# A minibinder against DNA polymerase subunit beta

Let's begin with the surface our binder covers on DNA polymerase subunit beta from Cyanobacteriota. On one side is a helix with exposed hydrophobic side chains, in the middle are strands bearing aspartates, and on the other side a loop leads into another helix.

Here is the target: MTHSLSPTRVSGGITGNSEHLPEEQRLAPQEFELSVGQIFDRLQTTPEAISNFCHKWQIAELALFGSVLREDFRAEGEDPSDIDVLYLFSAEANYGLEIFEMQEQLETLFDRKVDFVSKKAILNSRNWLRRQNILNSHRIIYHAR

And here is our starting minibinder, 90 residues long: MAKNLTLEERALRYYKKAIKDGKEVLSFFEKNGLVPQFAIPYGFAKEDLDELEKMVKSGDYDAADAHDQWRDVKLGMNELLSAYEKAKRQ

Predicted starting complex, target first:
């Protein structure tokens, strides 16, 4: 049959980020896209608070994934959504059990349960499906310089 | 005192609870013949659970690695259950 149903063009290797997004993604603007303000409303905090937290813990990058970025996010009710967070420490950070304290501090900051997930662990995991799902749909909210 | 658990003791309780809850999830899929239909997410979830259980039984693990493993178990069980719930609606 024709190649019209071919998979979207994706870089085949590990280099495969997004400079060459498939044309269909460029031609079909998404109706649901949160502004920066709407994201921080969902987090119930400010960019400054996130920056302070990240400086304190030597976090080089903090990103969101999961329902907090989608229309199915449940802000209130009996089963409110967790906030899914992807973190990357600076190269010199070396933490152990303190990671539980970081998660608890974020839960206080967001006034909501947090899934505090290591980007380094995701990148090194054999779970290619989770890696693909998270990295294709995450949004960076803090990046250290 | 029980209320004044160290962070290490609290972490261990979290790991053990995740193992217990994860075994219940996997048992549900096994008992109901669902494993073939959900083989990929089941396989990942079981692998994650087995590794966390190995860490806890040995007691010889890096704390950051154990936290990552614990989080992977919880994510894996949620992913498996979500795949099941999605398939039920179709």
């Amino acid at each position: 049959m024709t190649h019209s149903l071919s998979p979207t063009r994706v870089s085949g290797g590990i280099t495969g980020n997004s400079e060459h997004l498939p044309e269909e993604q460029r031609l079909a603007p998404q109706e649901f896209e949160l502004s920066v303000g709407q994201i921080f409303d969902r987090l119930q905090t400010t960019p400054e608070a996130i920056s302070n937290f990240c400086h304190k813990w030597q976090i080089a990058e903090l990103a969101l994934f999961g329902s907090v970025l989608r229309e199915d996010f449940r802000a209130e009710g009996e089963d409110p959504s967790d906030i899914d967070v992807l973190y990357l420490f600076s190269a010199e950070a070396n933490y152990g059990l303190e990671i539980f304290e970081m998660q608890e501090q974020l839960e206080t900051l967001f006034d909501r349960k947090v899934d505090f997930v290591s980007k380094k662990a995701i990148l090194n995991s054999r779970n290619w499906l989770r890696r693909q799902n998270i990295l294709n749909s995450h949004r960076i909210i803090y990046h250290a310089r | 005192m029980a209320k004044n658990l160290t962070l290490e003791e609290r972490a261990l309780r979290y790991y053990k609870k995740a193992i217990k809850d994860g075994k219940e999830v996997l048992s549900f899929f096994e008992k109901n013949g669902l494993v073939p239909q959900f083989a990929i997410p089941y396989g990942f979830a079981k692998e994650d659970l087995d590794e966390l259980e190995k860490m806890v039984k040995s007691g010889d693990y890096d704390a950051a690695d154990a936290h990552d493993q614990w989080r992977d178990v919880k994510l894996g069980m949620n992913e498996l259950l979500s795949a099941y719930e999605k398939a039920k609606r179709q």

Every structure and outcome you'll hear about is computed by predicting and comparing complexes, and none is measured. We judge each design against the best so far, which I'll call the reference.

## F44D

Owing to F44D, the predicted complex weakens sharply. Phe44, on the binder's second helix, rests against Asn127 in the target's loop. Aspartate replaces that broad ring with a small, charged group. The variant cannot be placed reliably on the target, so I can't describe its contacts. The starting design remains our reference.

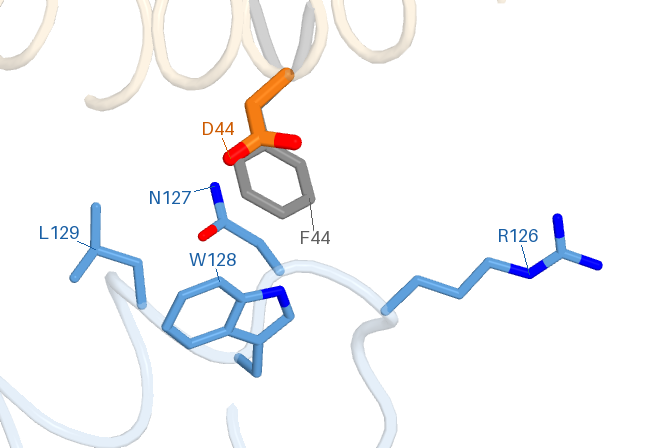
F44D laid onto the earlier design's pose, with the old side chain gray, the new one orange, and target Arg126, Asn127, Trp128 and Leu129 blue. In every panel, a dashed line is a polar contact in that particular model; a bond that most other predictions lack is treated as absent in the text.

## E8H

Bottom line on E8H: predicted binding is essentially unaffected. Glu8, on the binder's first helix, leans on target Leu97, whereas histidine only grazes it. That contact apparently contributes little, and we keep glutamate.

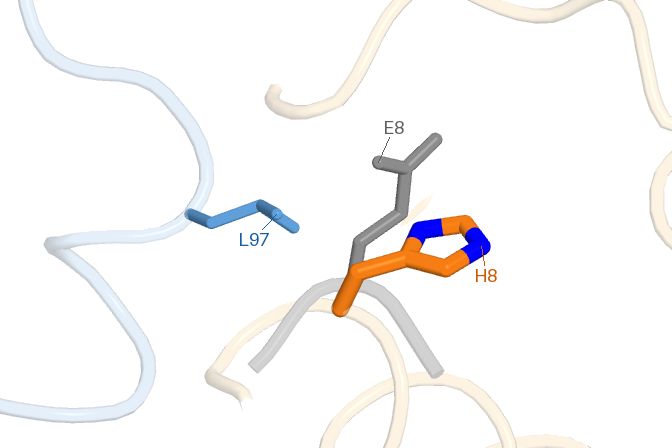
E8H beside target Leu97.

## N78K

Introducing N78K into the binder increases its predicted affinity for the target. Asn78, on the third helix, has no consistent partner, but lysine forms salt bridges with target Asp84 and Asp115. Its length and positive charge plausibly suit these acidic strands. This design becomes the reference.

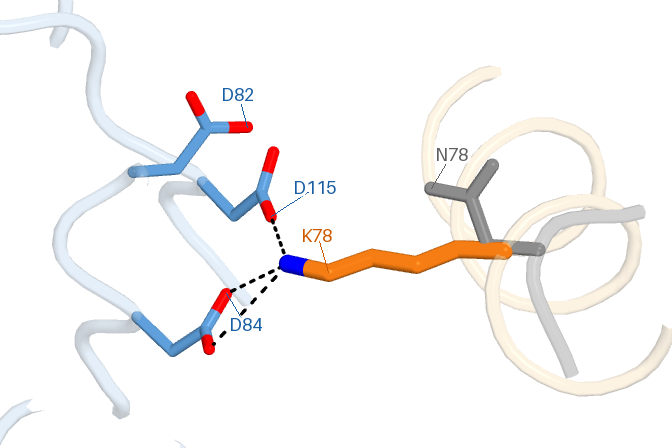
N78K with target Asp82, Asp84 and Asp115.

## F44Y

Here's my read on F44Y: a loss in predicted affinity. Tyrosine lies against target Asn127 just as phenylalanine does, so the contacts don't explain the difference. Perhaps the added hydroxyl is poorly accommodated. Phe44 stays in the binder.

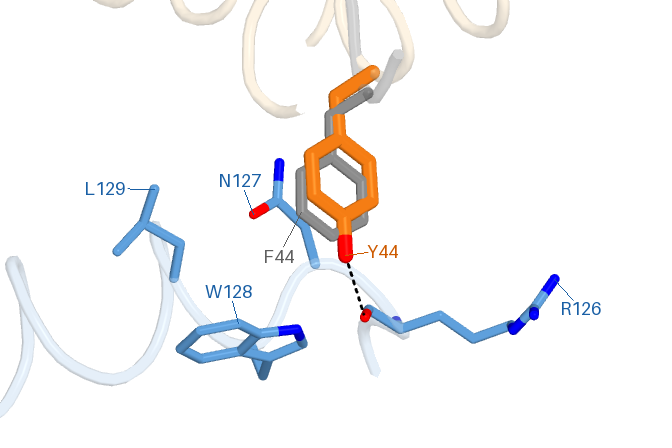
F44Y alongside target Arg126 through Leu129.

## F44Q

A quick pass on F44Q: it seems to hurt modelled binding badly. Glutamine makes no lasting contact with target Asn127 or its neighbours. Elsewhere, binder Lys78 gains a salt bridge to target Asp82, while binder Asp72 loses its backbone hydrogen bond to target Arg130. A flexible amide looks like a poor replacement for the ring, and the reference stands.

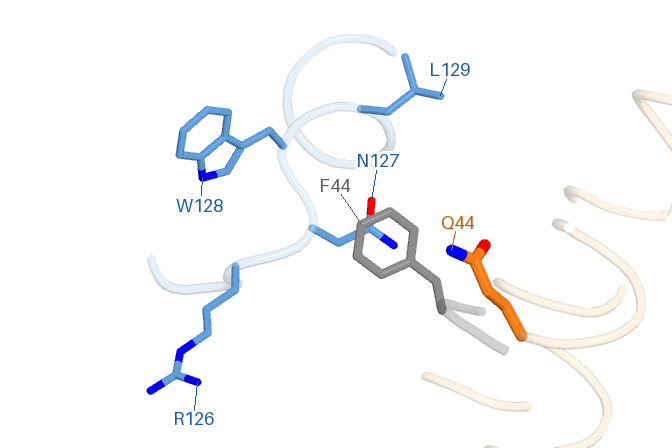
F44Q near target Arg126, Asn127, Trp128 and Leu129.

## P41L

All told, the P41L variant is predicted to bind the target more strongly. Pro41, on the binder's second helix, has no steady hold on the target, while leucine reaches target Leu129. The new hydrophobic contact is a likely reason, although removing a proline may also favor the helix. We carry Leu41 forward with Lys78.

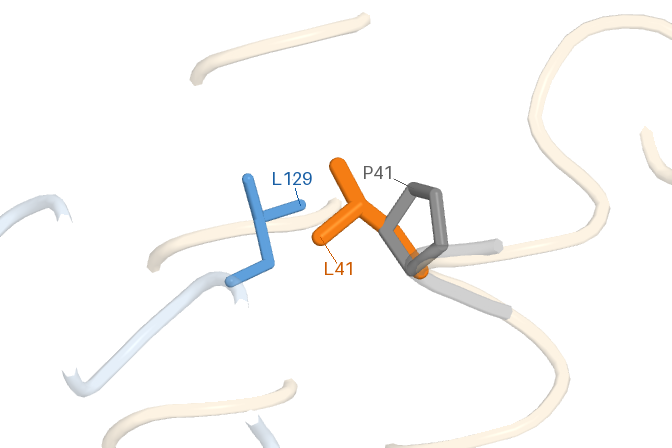
P41L next to target Leu129.

## R71Y

With R71Y, the modelled complex holds about as well as before. Arg71, on the binder's third helix, hydrogen-bonds to target Gln103, lies against Asp115 and Val117, and pairs its charge with Asp115.

Tyrosine gives up the salt bridge but keeps the rest. It also packs against target Phe116 and hydrogen-bonds to the backbone of Val114 and Phe116. The gains may simply offset the loss, and we don't adopt the substitution.

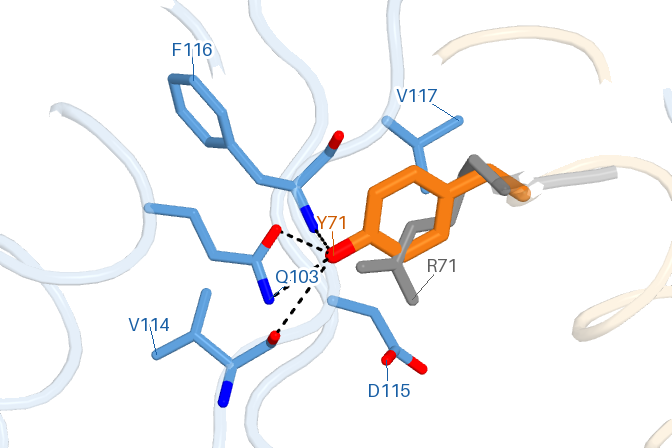
R71Y among target Gln103 and Val114 through Val117.

## L7I

Bottom line on L7I: computed binding stays about the same. Leu7, on the binder's first helix, touches target Leu97, and isoleucine touches Phe100 as well. Either hydrophobic shape seems to serve this patch, so the reference keeps leucine.

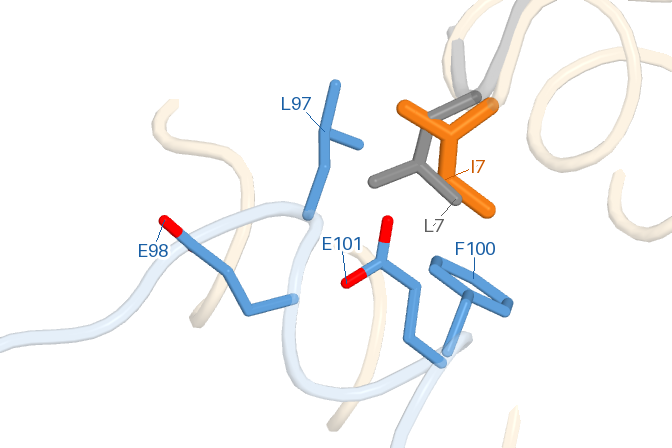
L7I with target Leu97, Glu98, Phe100 and Glu101.

## H67M

Introducing H67M greatly decreases the binder's expected affinity. His67, on the third helix, sits against target Ile99 and Phe100. Methionine extends those contacts to Gly96 and Leu97, but the whole binder shifts.

New polar contacts appear, including a salt bridge from binder Lys74 to target Asp115. Meanwhile, binder Ala63, Asp68 and Arg71 lose their packing against target Gly96, Ala121 and Asp115, respectively. I infer that histidine helps seat this helix in a way that methionine cannot. We keep His67.

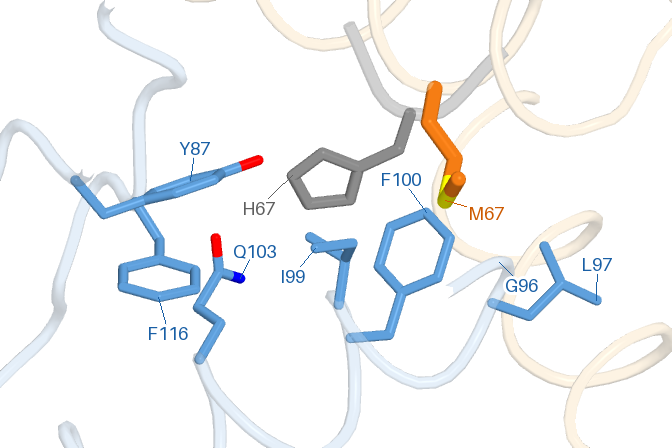
H67M amid target residues including Gly96, Leu97, Ile99 and Phe100.

## R10N

My read on R10N: probably no real difference in predicted affinity. Arg10, on the binder's first helix, forms a salt bridge with target Glu104, and the shorter, neutral asparagine finds no regular partner. This particular charge pair appears dispensable. The reference is unchanged.

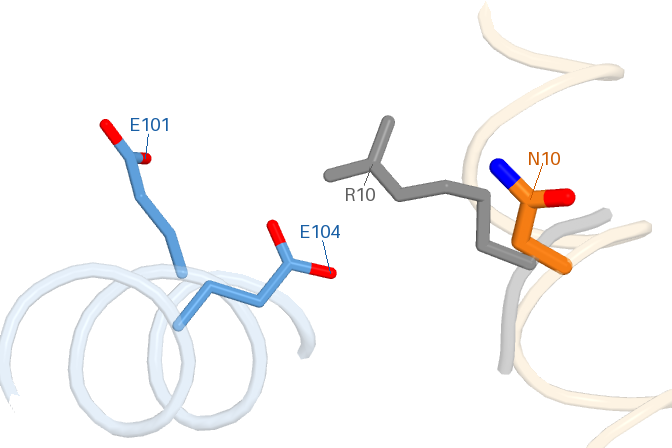
R10N near target Glu101 and Glu104.

## F44K

A quick look at F44K: it hurts predicted binding severely. Lysine loses the ring's contact with target Asn127, and the binder shifts. Binder Lys74 and Lys78 gain salt bridges, but binder Glu47 loses its bridge to target Arg126, and binder Ala63 and Asp68 come away from target Gly96 and Ala121. Positive charge may be unwelcome near that arginine, though neutral glutamine's poor showing suggests that losing the ring is enough. We leave this design behind.

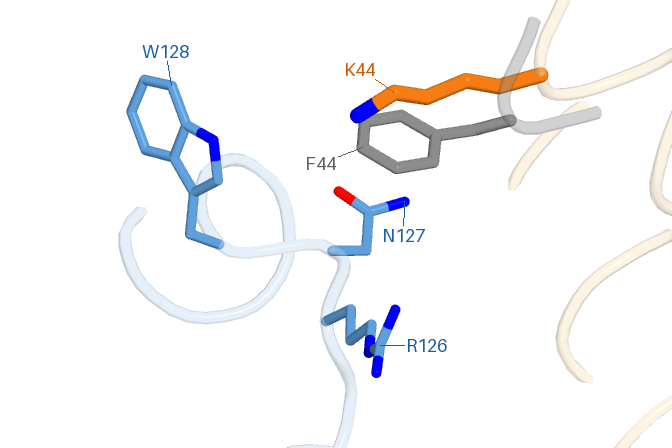
F44K beside target Arg126, Asn127 and Trp128.

## E79R

All told, the E79R variant is expected to bind more weakly. Glu79, on the binder's third helix, lies against target Arg130 and forms a salt bridge with it. Arginine loses that pairing and merely brushes target Asn133. Reversing the charge probably turns attraction into repulsion, and we retain glutamate.

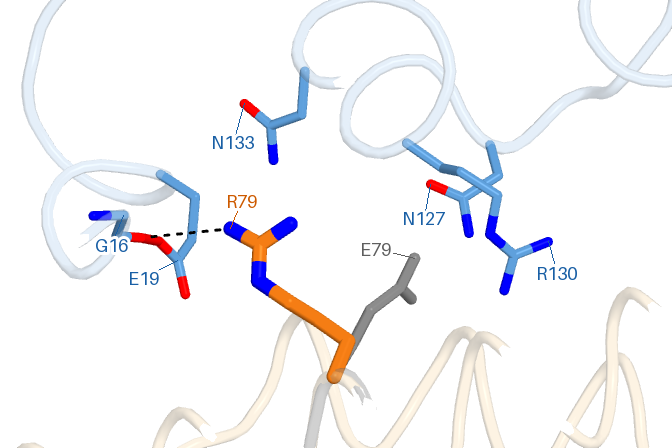
E79R with target residues including Asn127, Arg130 and Asn133.

## F44V

Owing to F44V, the computed complex becomes much weaker. Valine fails to maintain the contact with target Asn127. Binder Leu7 and Tyr14 pick up packing, but binder Glu47, Ala63 and Asp68 lose the same contacts as in the lysine design. Hydrophobicity alone seems insufficient here, and the reach and flat face of phenylalanine probably matter. The reference stands.

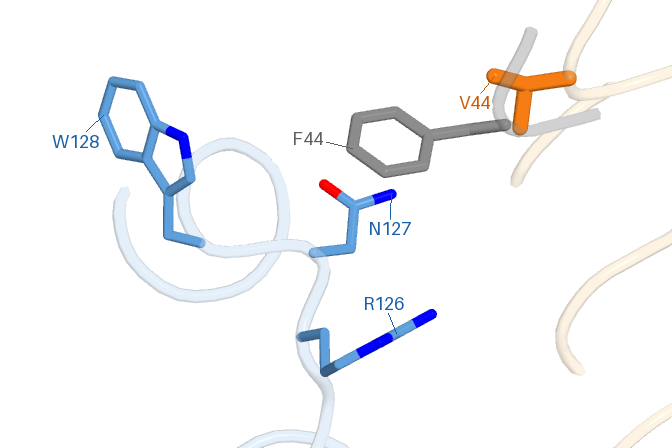
F44V alongside target Arg126, Asn127 and Trp128.

## R71M

Bottom line on R71M: improved binding in the prediction. Methionine surrenders arginine's salt bridge to target Asp115 and its hydrogen bond to Gln103, and lies along the target strand at Asp115, Phe116 and Val117.

Now notice the neighbours. Binder His67 takes over the hydrogen bond to target Gln103 and touches Phe116, while binder Lys74 pairs with target Asp115. The benefit may come from a flexible, nonpolar side chain fitting the strand while others satisfy the polar groups. Met71 joins Leu41 and Lys78 in the reference.

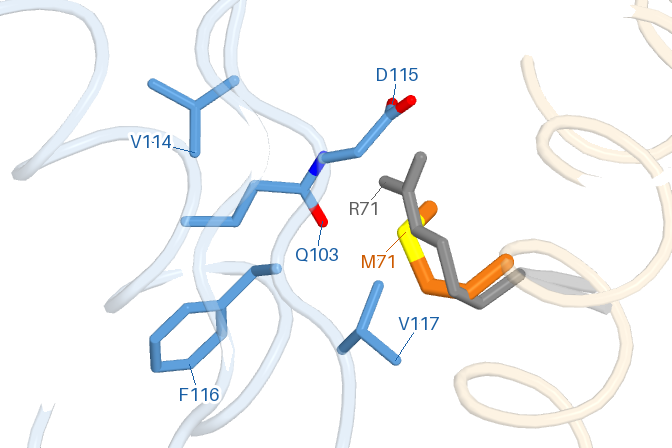
R71M among target Gln103 and Val114 through Val117.

## Y14F

Introducing Y14F leaves predicted affinity about where it was. At this position on the binder's first helix, either ring meets target Phe100, so the hydroxyl seems unnecessary. Binder His67 rearranges its contacts and Lys78 loses its salt bridge to target Asp82, with no clear net effect. We stay with tyrosine.

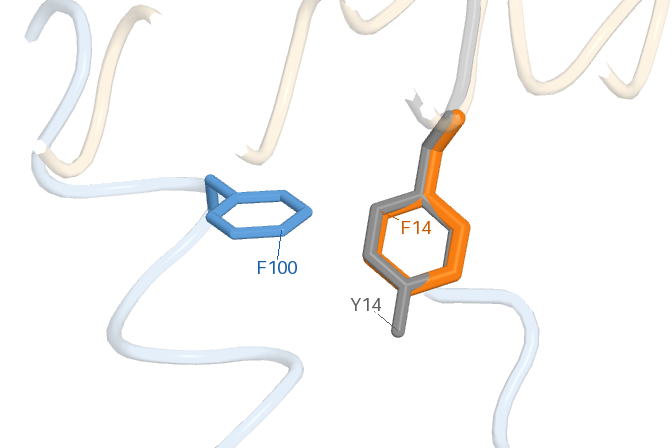
Y14F next to target Phe100.

## D72V

Here's my read on D72V: probably no real change in modelled binding. Asp72, on the binder's third helix, engages target Arg130 through a salt bridge and a backbone hydrogen bond. Valine preserves only the backbone bond. Binder Asp48 and Glu79 also pair with that arginine, which may cushion the loss. We keep aspartate.

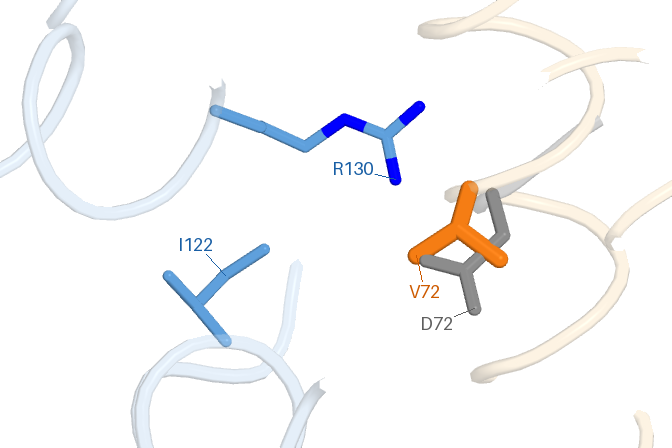
D72V with target Ile122 and Arg130.

## P41L, R71M and N78K together

Our best design carries P41L, R71M and N78K. It is predicted to bind far better than the start, and its interface is modelled with confidence.

Here is its sequence: MAKNLTLEERALRYYKKAIKDGKEVLSFFEKNGLVPQFAILYGFAKEDLDELEKMVKSGDYDAADAHDQWMDVKLGMKELLSAYEKAKRQ

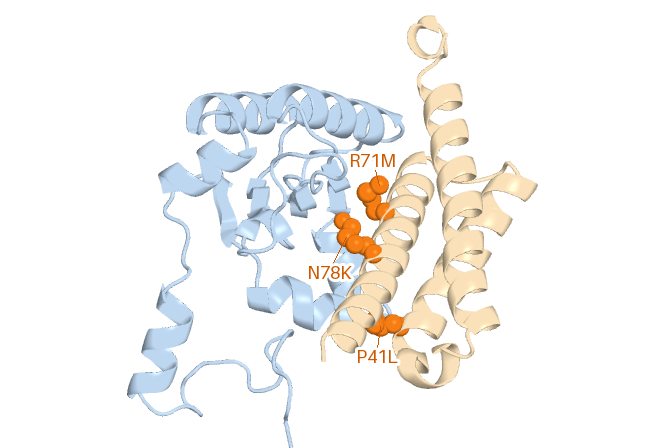
The whole final complex, with the target pale blue, the binder pale orange, and the side chains changed by P41L, R71M and N78K as orange spheres.

## What this target wants from a binder

So what should you take home? Near target Asn127 and Leu129, the predictions favor phenylalanine at binder position 44 and leucine at 41. At target Ile99 and Phe100, they favor binder His67 over methionine. Binder Leu7, Ala11, Tyr14 and Trp70 also cover Phe100, with conservative substitutions tolerated at 7 and 14.

Along the target's strands, the predictions favor methionine at binder position 71 and lysine at 78, facing the aspartates. Opposite target Arg130, they favor an acidic side chain at binder position 79, while the salt bridges from positions 10 and 72 each appear optional.

They argue against reversing the charge at 79, accepting extra packing at 67 that displaces the binder, or replacing its Phe44, where even tyrosine costs predicted affinity.